Side-chain swaps in a minibinder against a SprT-like protein

The target is a SprT-like domain-containing protein from Candidatus Falkowbacteria. Its site combines a long loop carrying basic and hydrophobic side chains, neighbouring strands, and a cluster of histidines.

Target sequence: MNEKLYSNERYPEFVQMIYDYVIHKLFKYPDYKFRIIKRKKEVNPNHMVLGYINFQKQIIALDIYTPKKRQAKSINSLLRTIAHEIAHIQKPPYRQRYRGRYITRQHYPVFYKQCDKNIEKIKKDPYLKQYFRQTE

Starting binder, 82 residues: MSEDFEYYESVPDAGDDYVDLYGLRDEDGVYAWLYLKARGRSYNLDNVMSEDDVLEVLPLMSRRQRRAALRFVRAVERARRQ

Backbone model:
């Protein structure tokens, strides 16, 4: 990944530090590791936000650059994505009866409420609240 | 990387509605996302691994979009087995 395409050459290292604080210190998942998603294709729409979790290997990964211009994302955006992936640990996939068979659900109302709770927890943190500052 | 995988398809519907289908192989596995814009609402699904993950959004899609989404899921499932 070409770090010289954005204004802060140490941006990936900074994101790693934010991630380690959030996952290990704030949410207390010390075994989870951070990875940067390495994309090969340029074409993604502006609305697609790339992040994933691998439960077996205990990895949370993010695309830390904007889809087309490959610029650094705001820390606010990254924190919201991390909160989403953490919610998958807290409200894991479950099986539900659907039209005569069992299916696995991942994105359900309680899961989304957990995402909101995670974001509120980040907003209250003395080191992270600056990224959610409101203009007065 | 012995088996590359990267999948992107965008299928329009009426107006400015569409579905985007994206998948890639990262170091630790195959991952996939579906974004659907349908009649003023947006659905952003990460961790698409099987047909189960898209069942509730399929009725919101056109027939062409549903065919593309299911083809995409099959490609994701095949890539995950490699």
């Amino acid at each position: 990944m070409n770090e010289k395409l954005y204004s802060n050459e140490r941006y990936p290292e900074f994101v790693q530090m934010i991630y380690d604080y959030v996952i290990h210190k704030l949410f207390k998942y010390p075994d989870y590791k951070f990875r940067i998603i390495k994309r090969k294709k340029e074409v993604n729409p502006n609305h697609m936000v790339l992040g994933y979790i691998n439960f077996q290997k205990q990895i949370i990964a993010l695309d830390i650059y904007t889809p087309k211009k490959r610029q650094a994302k705001s820390i606010n955006s990254l924190l919201r994505t991390i909160a989403h992936e953490i919610a998958h640990i807290q409200k894991p996939p479950y099986r539900q009866r659907y039209r005569g068979r069992y299916i696995t659900r991942q994105h359900y109302p309680v899961f989304y409420k957990q995402c909101d709770k995670n974001i509120e927890k980040i907003k209250k943190d003395p080191y992270l609240k600056q990224y959610f500052r409101q203009t007065e | 990387m012995s088996e590359d995988f990267e999948y992107y398809e965008s299928v329009p519907d009426a107006g400015d509605d569409y579905v985007d289908l994206y998948g890639l192989r990262d170091e630790d596995g195959v991952y996939a996302w579906l974004y659907l814009k349908a009649r003023g609402r947006s659905y952003n699904l990460d961790n698409v691994m099987s047909e189960d993950d898209v069942l509730e959004v399929l009725p919101l899609m056109s027939r062409r979009q549903r065919r593309a989404a299911l083809r995409f899921v099959r490609a994701v499932e095949r890539a995950r087995r490699q």

The binder's first three strands lie against the target from R35 to I59. Its fourth strand reaches target H84, H88 and H107, and its first helix meets target Y98 through Q106. All structures and binding effects here are model predictions, so experiments could disagree. Swaps always refer to the binder, and each design is built on the running best, initially the starting binder.

1. Y22M/D46S replaces a tyrosine resting on target M48 and L50 and an aspartate hydrogen-bonded to the three histidines. Set against the running best, predicted affinity comes out far behind. No reliable bound arrangement emerges, and either the lost ring or the lost carboxylate could be responsible.

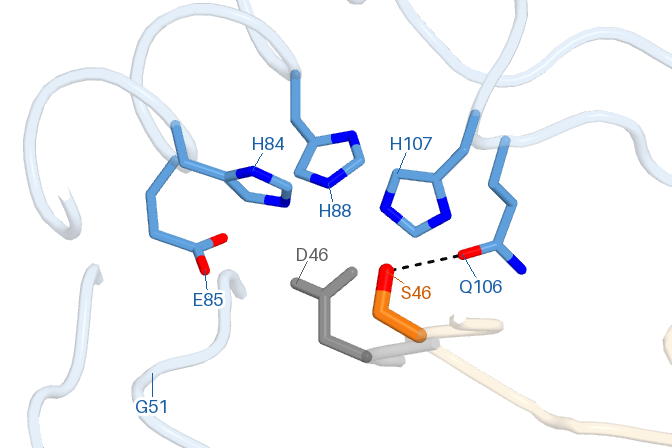
D46S near target H84, H88 and H107, with the old side chain gray, the new one orange and target residues blue. Only one of the repeated predictions is pictured each time, with dashes for its possible hydrogen bonds; the discussion ignores those that don't recur across predictions.

2. W33Y/E56A changes a tryptophan that lies against target I37, M48 and L50 through Y52 and bonds to the G51 backbone, plus a glutamate paired with target R105. With these swaps introduced, modelled binding declines sharply. The binder's placement is uncertain, but tyrosine plausibly cannot reproduce the indole's broad packing and hydrogen bond.

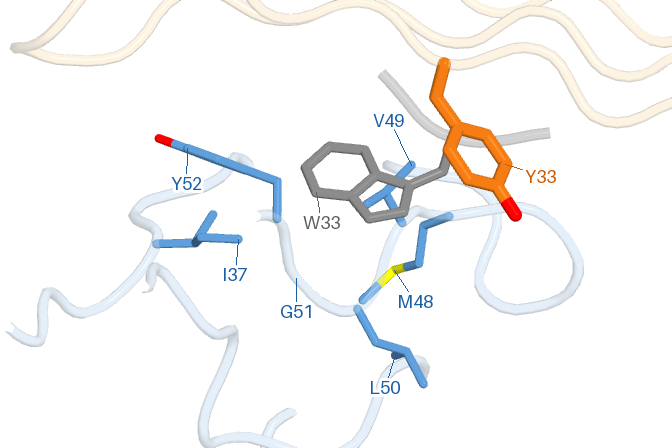
W33Y among target I37, M48, L50, G51 and Y52.

3. E6K/Y35Q alters a glutamate hydrogen-bonded to the backbone of target K40 and K41, and a tyrosine touching target H47. The variant is predicted to perform far worse than the running best, and its contacts cannot be trusted. Placing lysine beside lysines may cause repulsion, while glutamine gives up an aromatic surface.

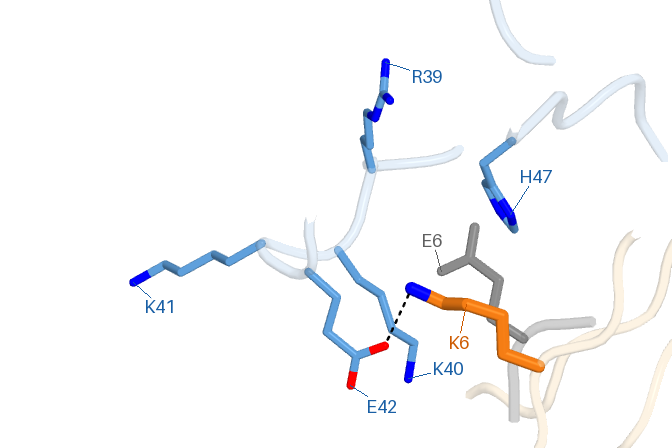
E6K beside target R39, K40 and K41.

4. E6D/Y31K shortens that same glutamate and replaces a tyrosine that leans on target Y52 and bonds to target N54. This binder is expected to grip far worse, and has no well-defined position. Aspartate may fall short of the target backbone, or the missing ring may be the larger cost.

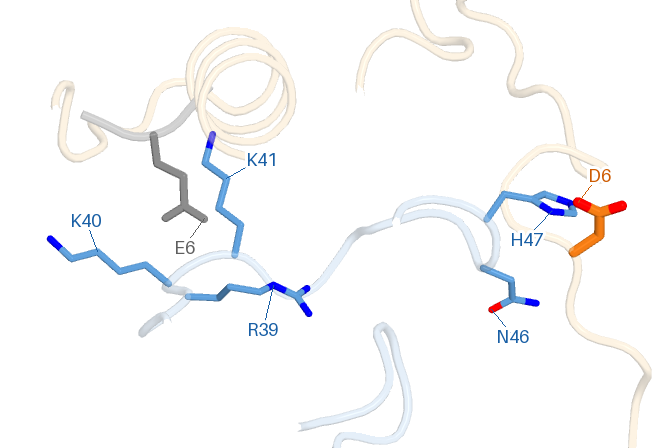
E6D near target K40 and K41, with the variant laid onto the earlier design's pose.

5. Y22E/L24W changes the tyrosine on target M48 and L50 and a leucine touching target I37. Computed affinity drops steeply, leaving no dependable complex. A charge probably suits that hydrophobic patch poorly, and tryptophan may crowd its neighbours.

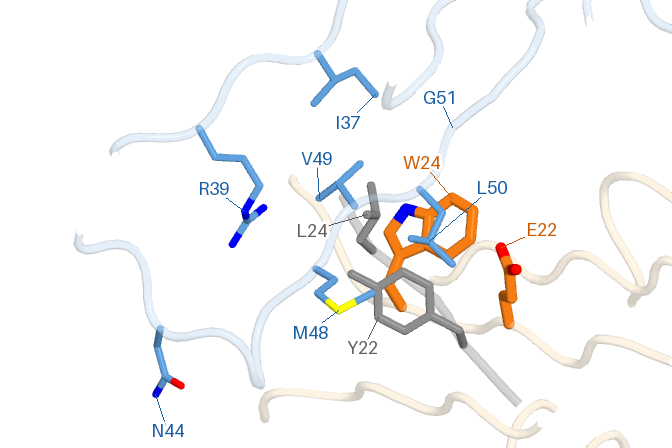
Y22E/L24W near target I37, M48 and L50.

6. Y8W/E56A enlarges a ring lying on target V43 and P45 and removes the salt bridge to target R105. Predicted binding is much weaker than that of the running best, with unresolved geometry. E56A has now appeared in two setbacks, but each also changes an interface aromatic, so alanine cannot be singled out.

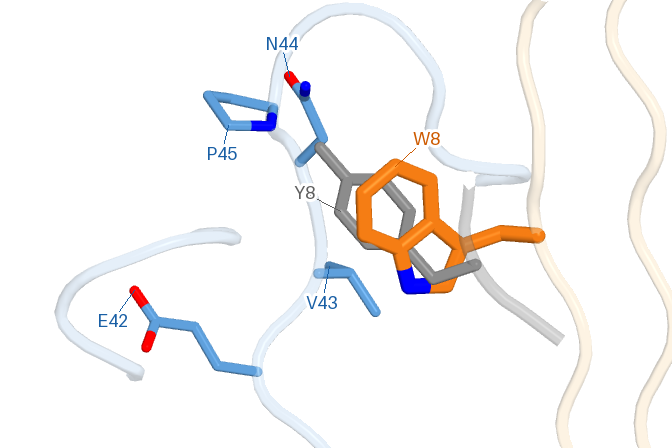
Y8W beside target V43, N44 and P45.

7. E6Y/Y22D puts a ring where glutamate meets target K40 and K41, and an acid where tyrosine meets target M48 and L50. Modelled affinity comes out far behind the running best. No convincing complex forms, perhaps because each patch loses the chemistry that complements it.

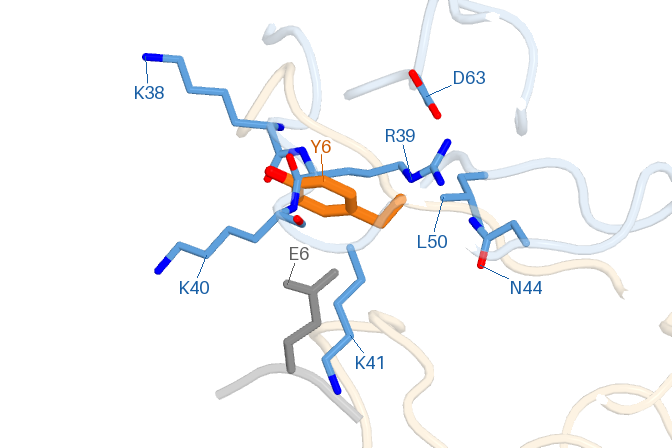
E6Y near target R39, K40 and K41, with the variant laid onto the earlier design's pose.

8. Y8L/N47P replaces the tyrosine on target V43 and P45 and an asparagine that bonds to target Q106 through both side chain and backbone. Once these are introduced, predicted binding declines heavily and the docking is uncertain. Leucine offers less flat surface, and proline may distort the binder's loop as well as removing hydrogen-bond donors.

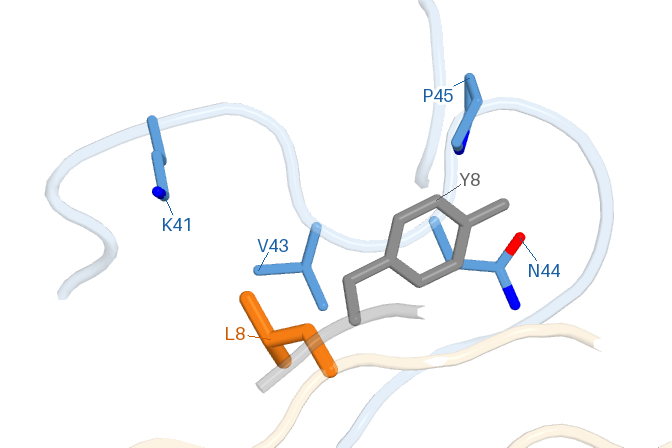
Y8L beside target V43 and P45.

9. N44V/L45S changes two fourth-strand residues that only graze target V49 and H107, respectively. The variant is predicted to perform about on par with the running best, and is not kept. The V44 backbone bonds to target H107 and S45 to target Q106, while binder L24 and L55 lose their packing. Gains and losses may roughly cancel.

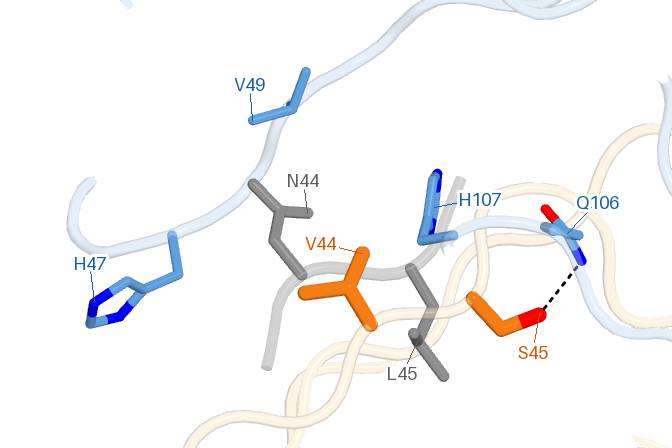
N44V/L45S near target V49, Q106 and H107.

10. D28F/R39D changes two loop residues. D28 pairs with target R35, bonds to target Y52 and N54, and touches target K57 and I59, whereas binder R39 has no lasting contact. This binder is expected to grip better and becomes the running best. F28 lies against target R35, K57 and I59, and D39 stays out of the interface. Packing on isoleucine and the long stems of the basic residues may outweigh the lost salt bridges, including that of binder E27, though the charge reversal could also contribute.

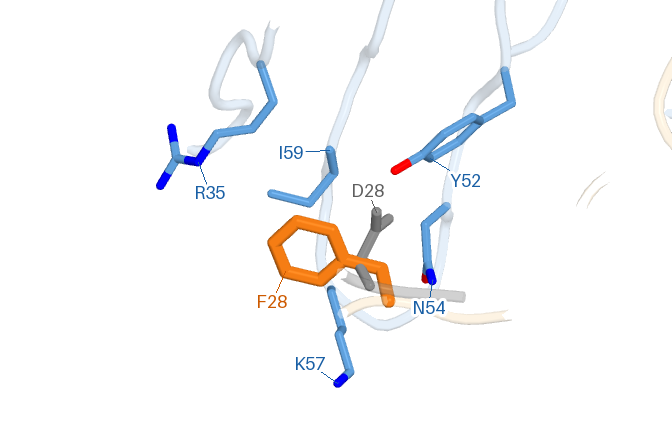
D28F among target R35, K57 and I59.

11. Y18N/Y35F changes tyrosines touching target N46 and H47, respectively. Computed affinity improves, and both swaps carry forward. N18 has no steady partner, while F35 spreads across target H47, M48, V49 and L50. Dropping the hydroxyl may let the ring settle into this largely hydrophobic stretch, although neither swap is tested alone.

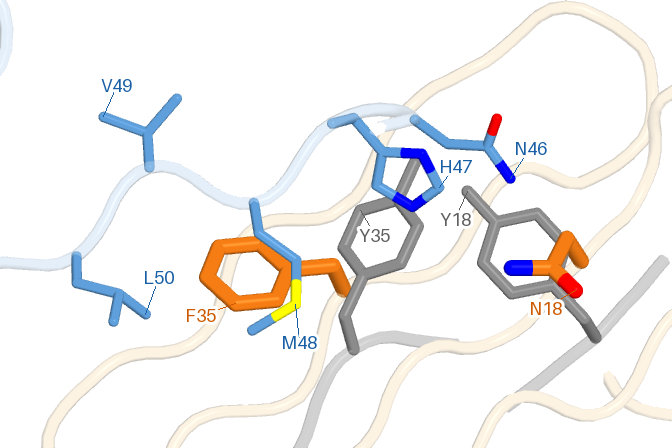
Y18N/Y35F along target N46 through L50.

12. Y8H/N18L changes a tyrosine now touching target V43 and M48 and bonded to the target N44 backbone, along with the unengaged asparagine. Predicted binding is far weaker than that of the running best. There is no trustworthy interface to inspect, but the smaller, more polar histidine may cover this patch poorly.

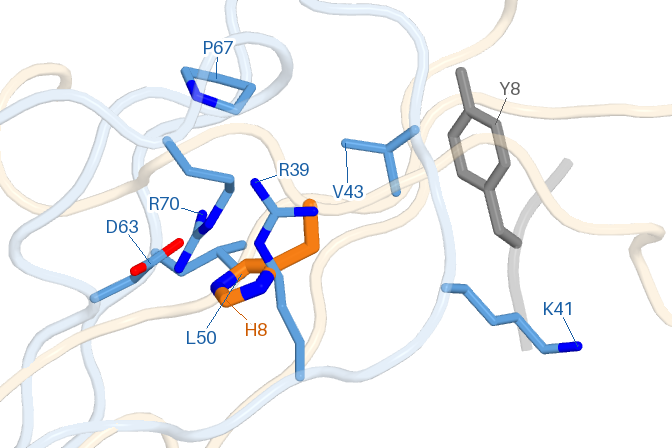
Y8H near target K41 and V43, with the variant laid onto the earlier design's pose.

13. S10A/Y22W alters a serine with no regular partner and the tyrosine now nestled among target R39, V43, M48 and L50. Modelled affinity comes out far behind, without a settled binding mode. Tryptophan may be too bulky here, which would mean that aromatic character alone is not enough.

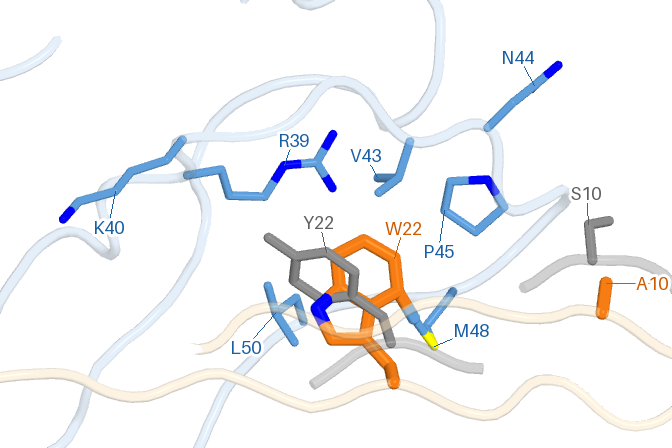
S10A/Y22W near target R39, V43, M48 and L50.

14. D46F/D52P replaces the aspartate bonded to the target histidines and a helix aspartate that touches target I103 and bonds to the target T104 backbone. With this pair introduced, predicted binding declines sharply. F46 lies on target H88 and H107, P52 touches target R95 and makes backbone bonds to target T104, and binder N47 loses target Q106. Relieving the like-charge contact with target E85 apparently fails to repay the lost hydrogen bonds, and proline may also strain the helix.

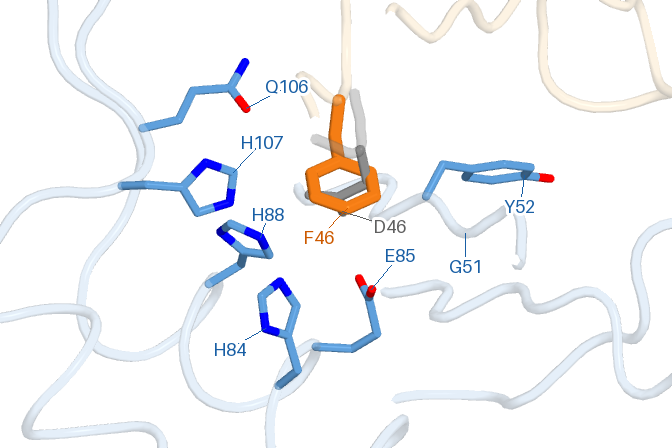
D46F among target H84, E85, H88 and H107.

15. E6V/Y22Q removes the glutamate at target K40 and K41 and the ring beside target M48 and L50. The variant is predicted to perform far worse than the running best and cannot be placed reliably. Valine's side chain cannot hydrogen-bond, and glutamine probably packs less well than tyrosine.

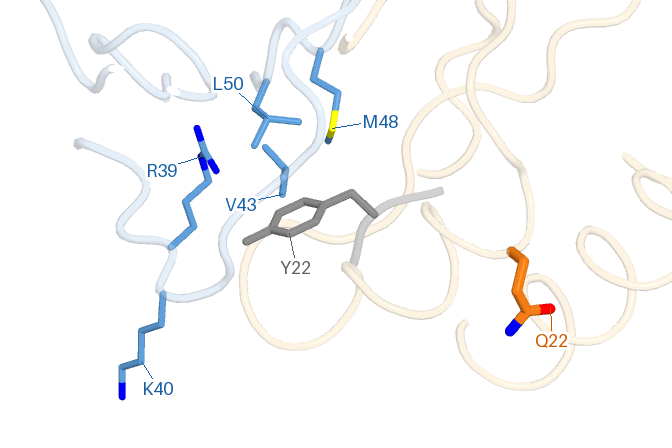
Y22Q near target R39, M48 and L50, with the variant laid onto the earlier design's pose.

16. E6Q/L36Y neutralizes the glutamate at target K40 and K41 and enlarges a leucine that just brushes target H47. This binder is expected to grip far worse, with no clear docking. Glutamine keeps glutamate's length, so the charge may matter, unless the added tyrosine is what disrupts the fit.

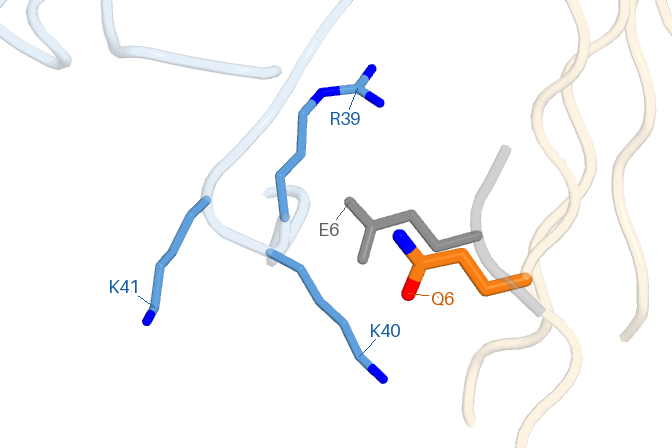
E6Q beside target R39, K40 and K41.

17. N18Y/E56H restores tyrosine at a position currently without steady contact and replaces the glutamate paired with target R105. Computed affinity improves, making this the running best. Y18 rests on target N46 and H47, H56 rests on target Y98 and I103, and binder S10 and D20 gain hydrogen bonds to target N46. Either region could supply the gain, and the R105 salt bridge appears dispensable.

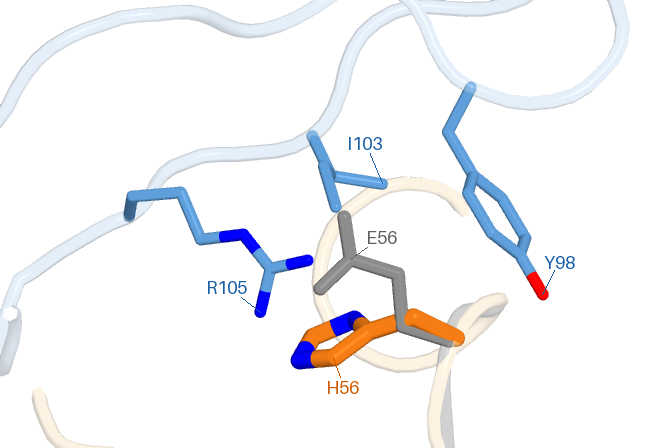
E56H near target Y98, I103 and R105, with the old binder laid onto the new pose.

18. F28L/D52E changes the ring on target R35, K57 and I59 and an aspartate now paired with target R101. Predicted binding is weaker than that of the running best. L28 touches target Y52 and I59, while E52 only skims target R101 through I103. Reduced packing and the lost ion pair are both plausible causes, even though binder E27 regains its salt bridge to target R35.

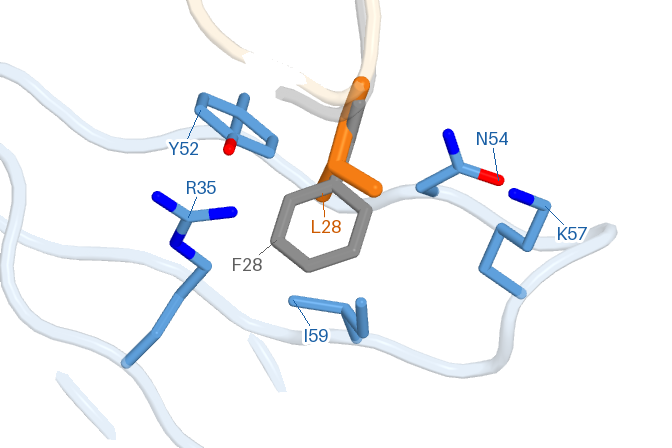
F28L among target R35, Y52, K57 and I59.

The best overall is design 17, which carries D28F/Y35F/R39D/E56H, with Y18 back as it began. It is predicted to bind far better than the start, through a confidently modelled interface.

Final sequence: MSEDFEYYESVPDAGDDYVDLYGLRDEFGVYAWLFLKADGRSYNLDNVMSEDDVLHVLPLMSRRQRRAALRFVRAVERARRQ

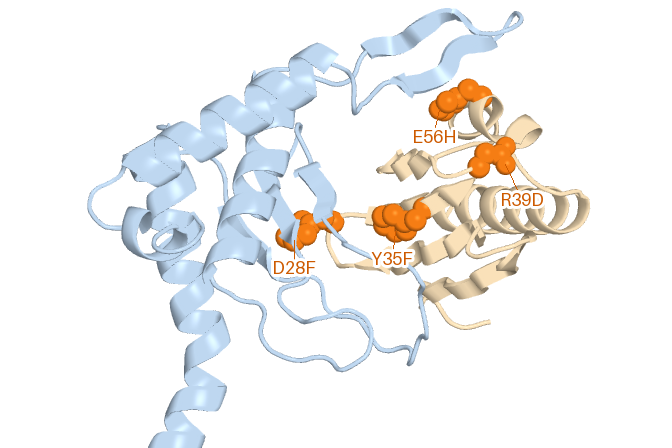
The final complex, with the target pale blue, the binder pale orange and side chains that differ from the start shown as orange spheres.

Because the swaps come in pairs, preferences at single positions remain inferences. The predictions favor an aromatic binder face, made of Y8, Y18, Y22, Y31, W33 and F35, spread over the target from I37 to Y52. They also favor phenylalanine at binder position 28, against target R35, K57 and I59, and histidine at 56, against target Y98 and I103.

Around that packing, the favored designs keep well-placed acids: binder E6 at the backbone of target K40 and K41, D20 at target N46, D46 at target H107, and D52 at target R101. The predictions argue against changing the length or charge of binder E6, replacing Y8 or Y22 even with a larger ring, shrinking W33, putting flexible polar side chains at 31 or 35, removing the acid at 46, and introducing proline at 47 or 52.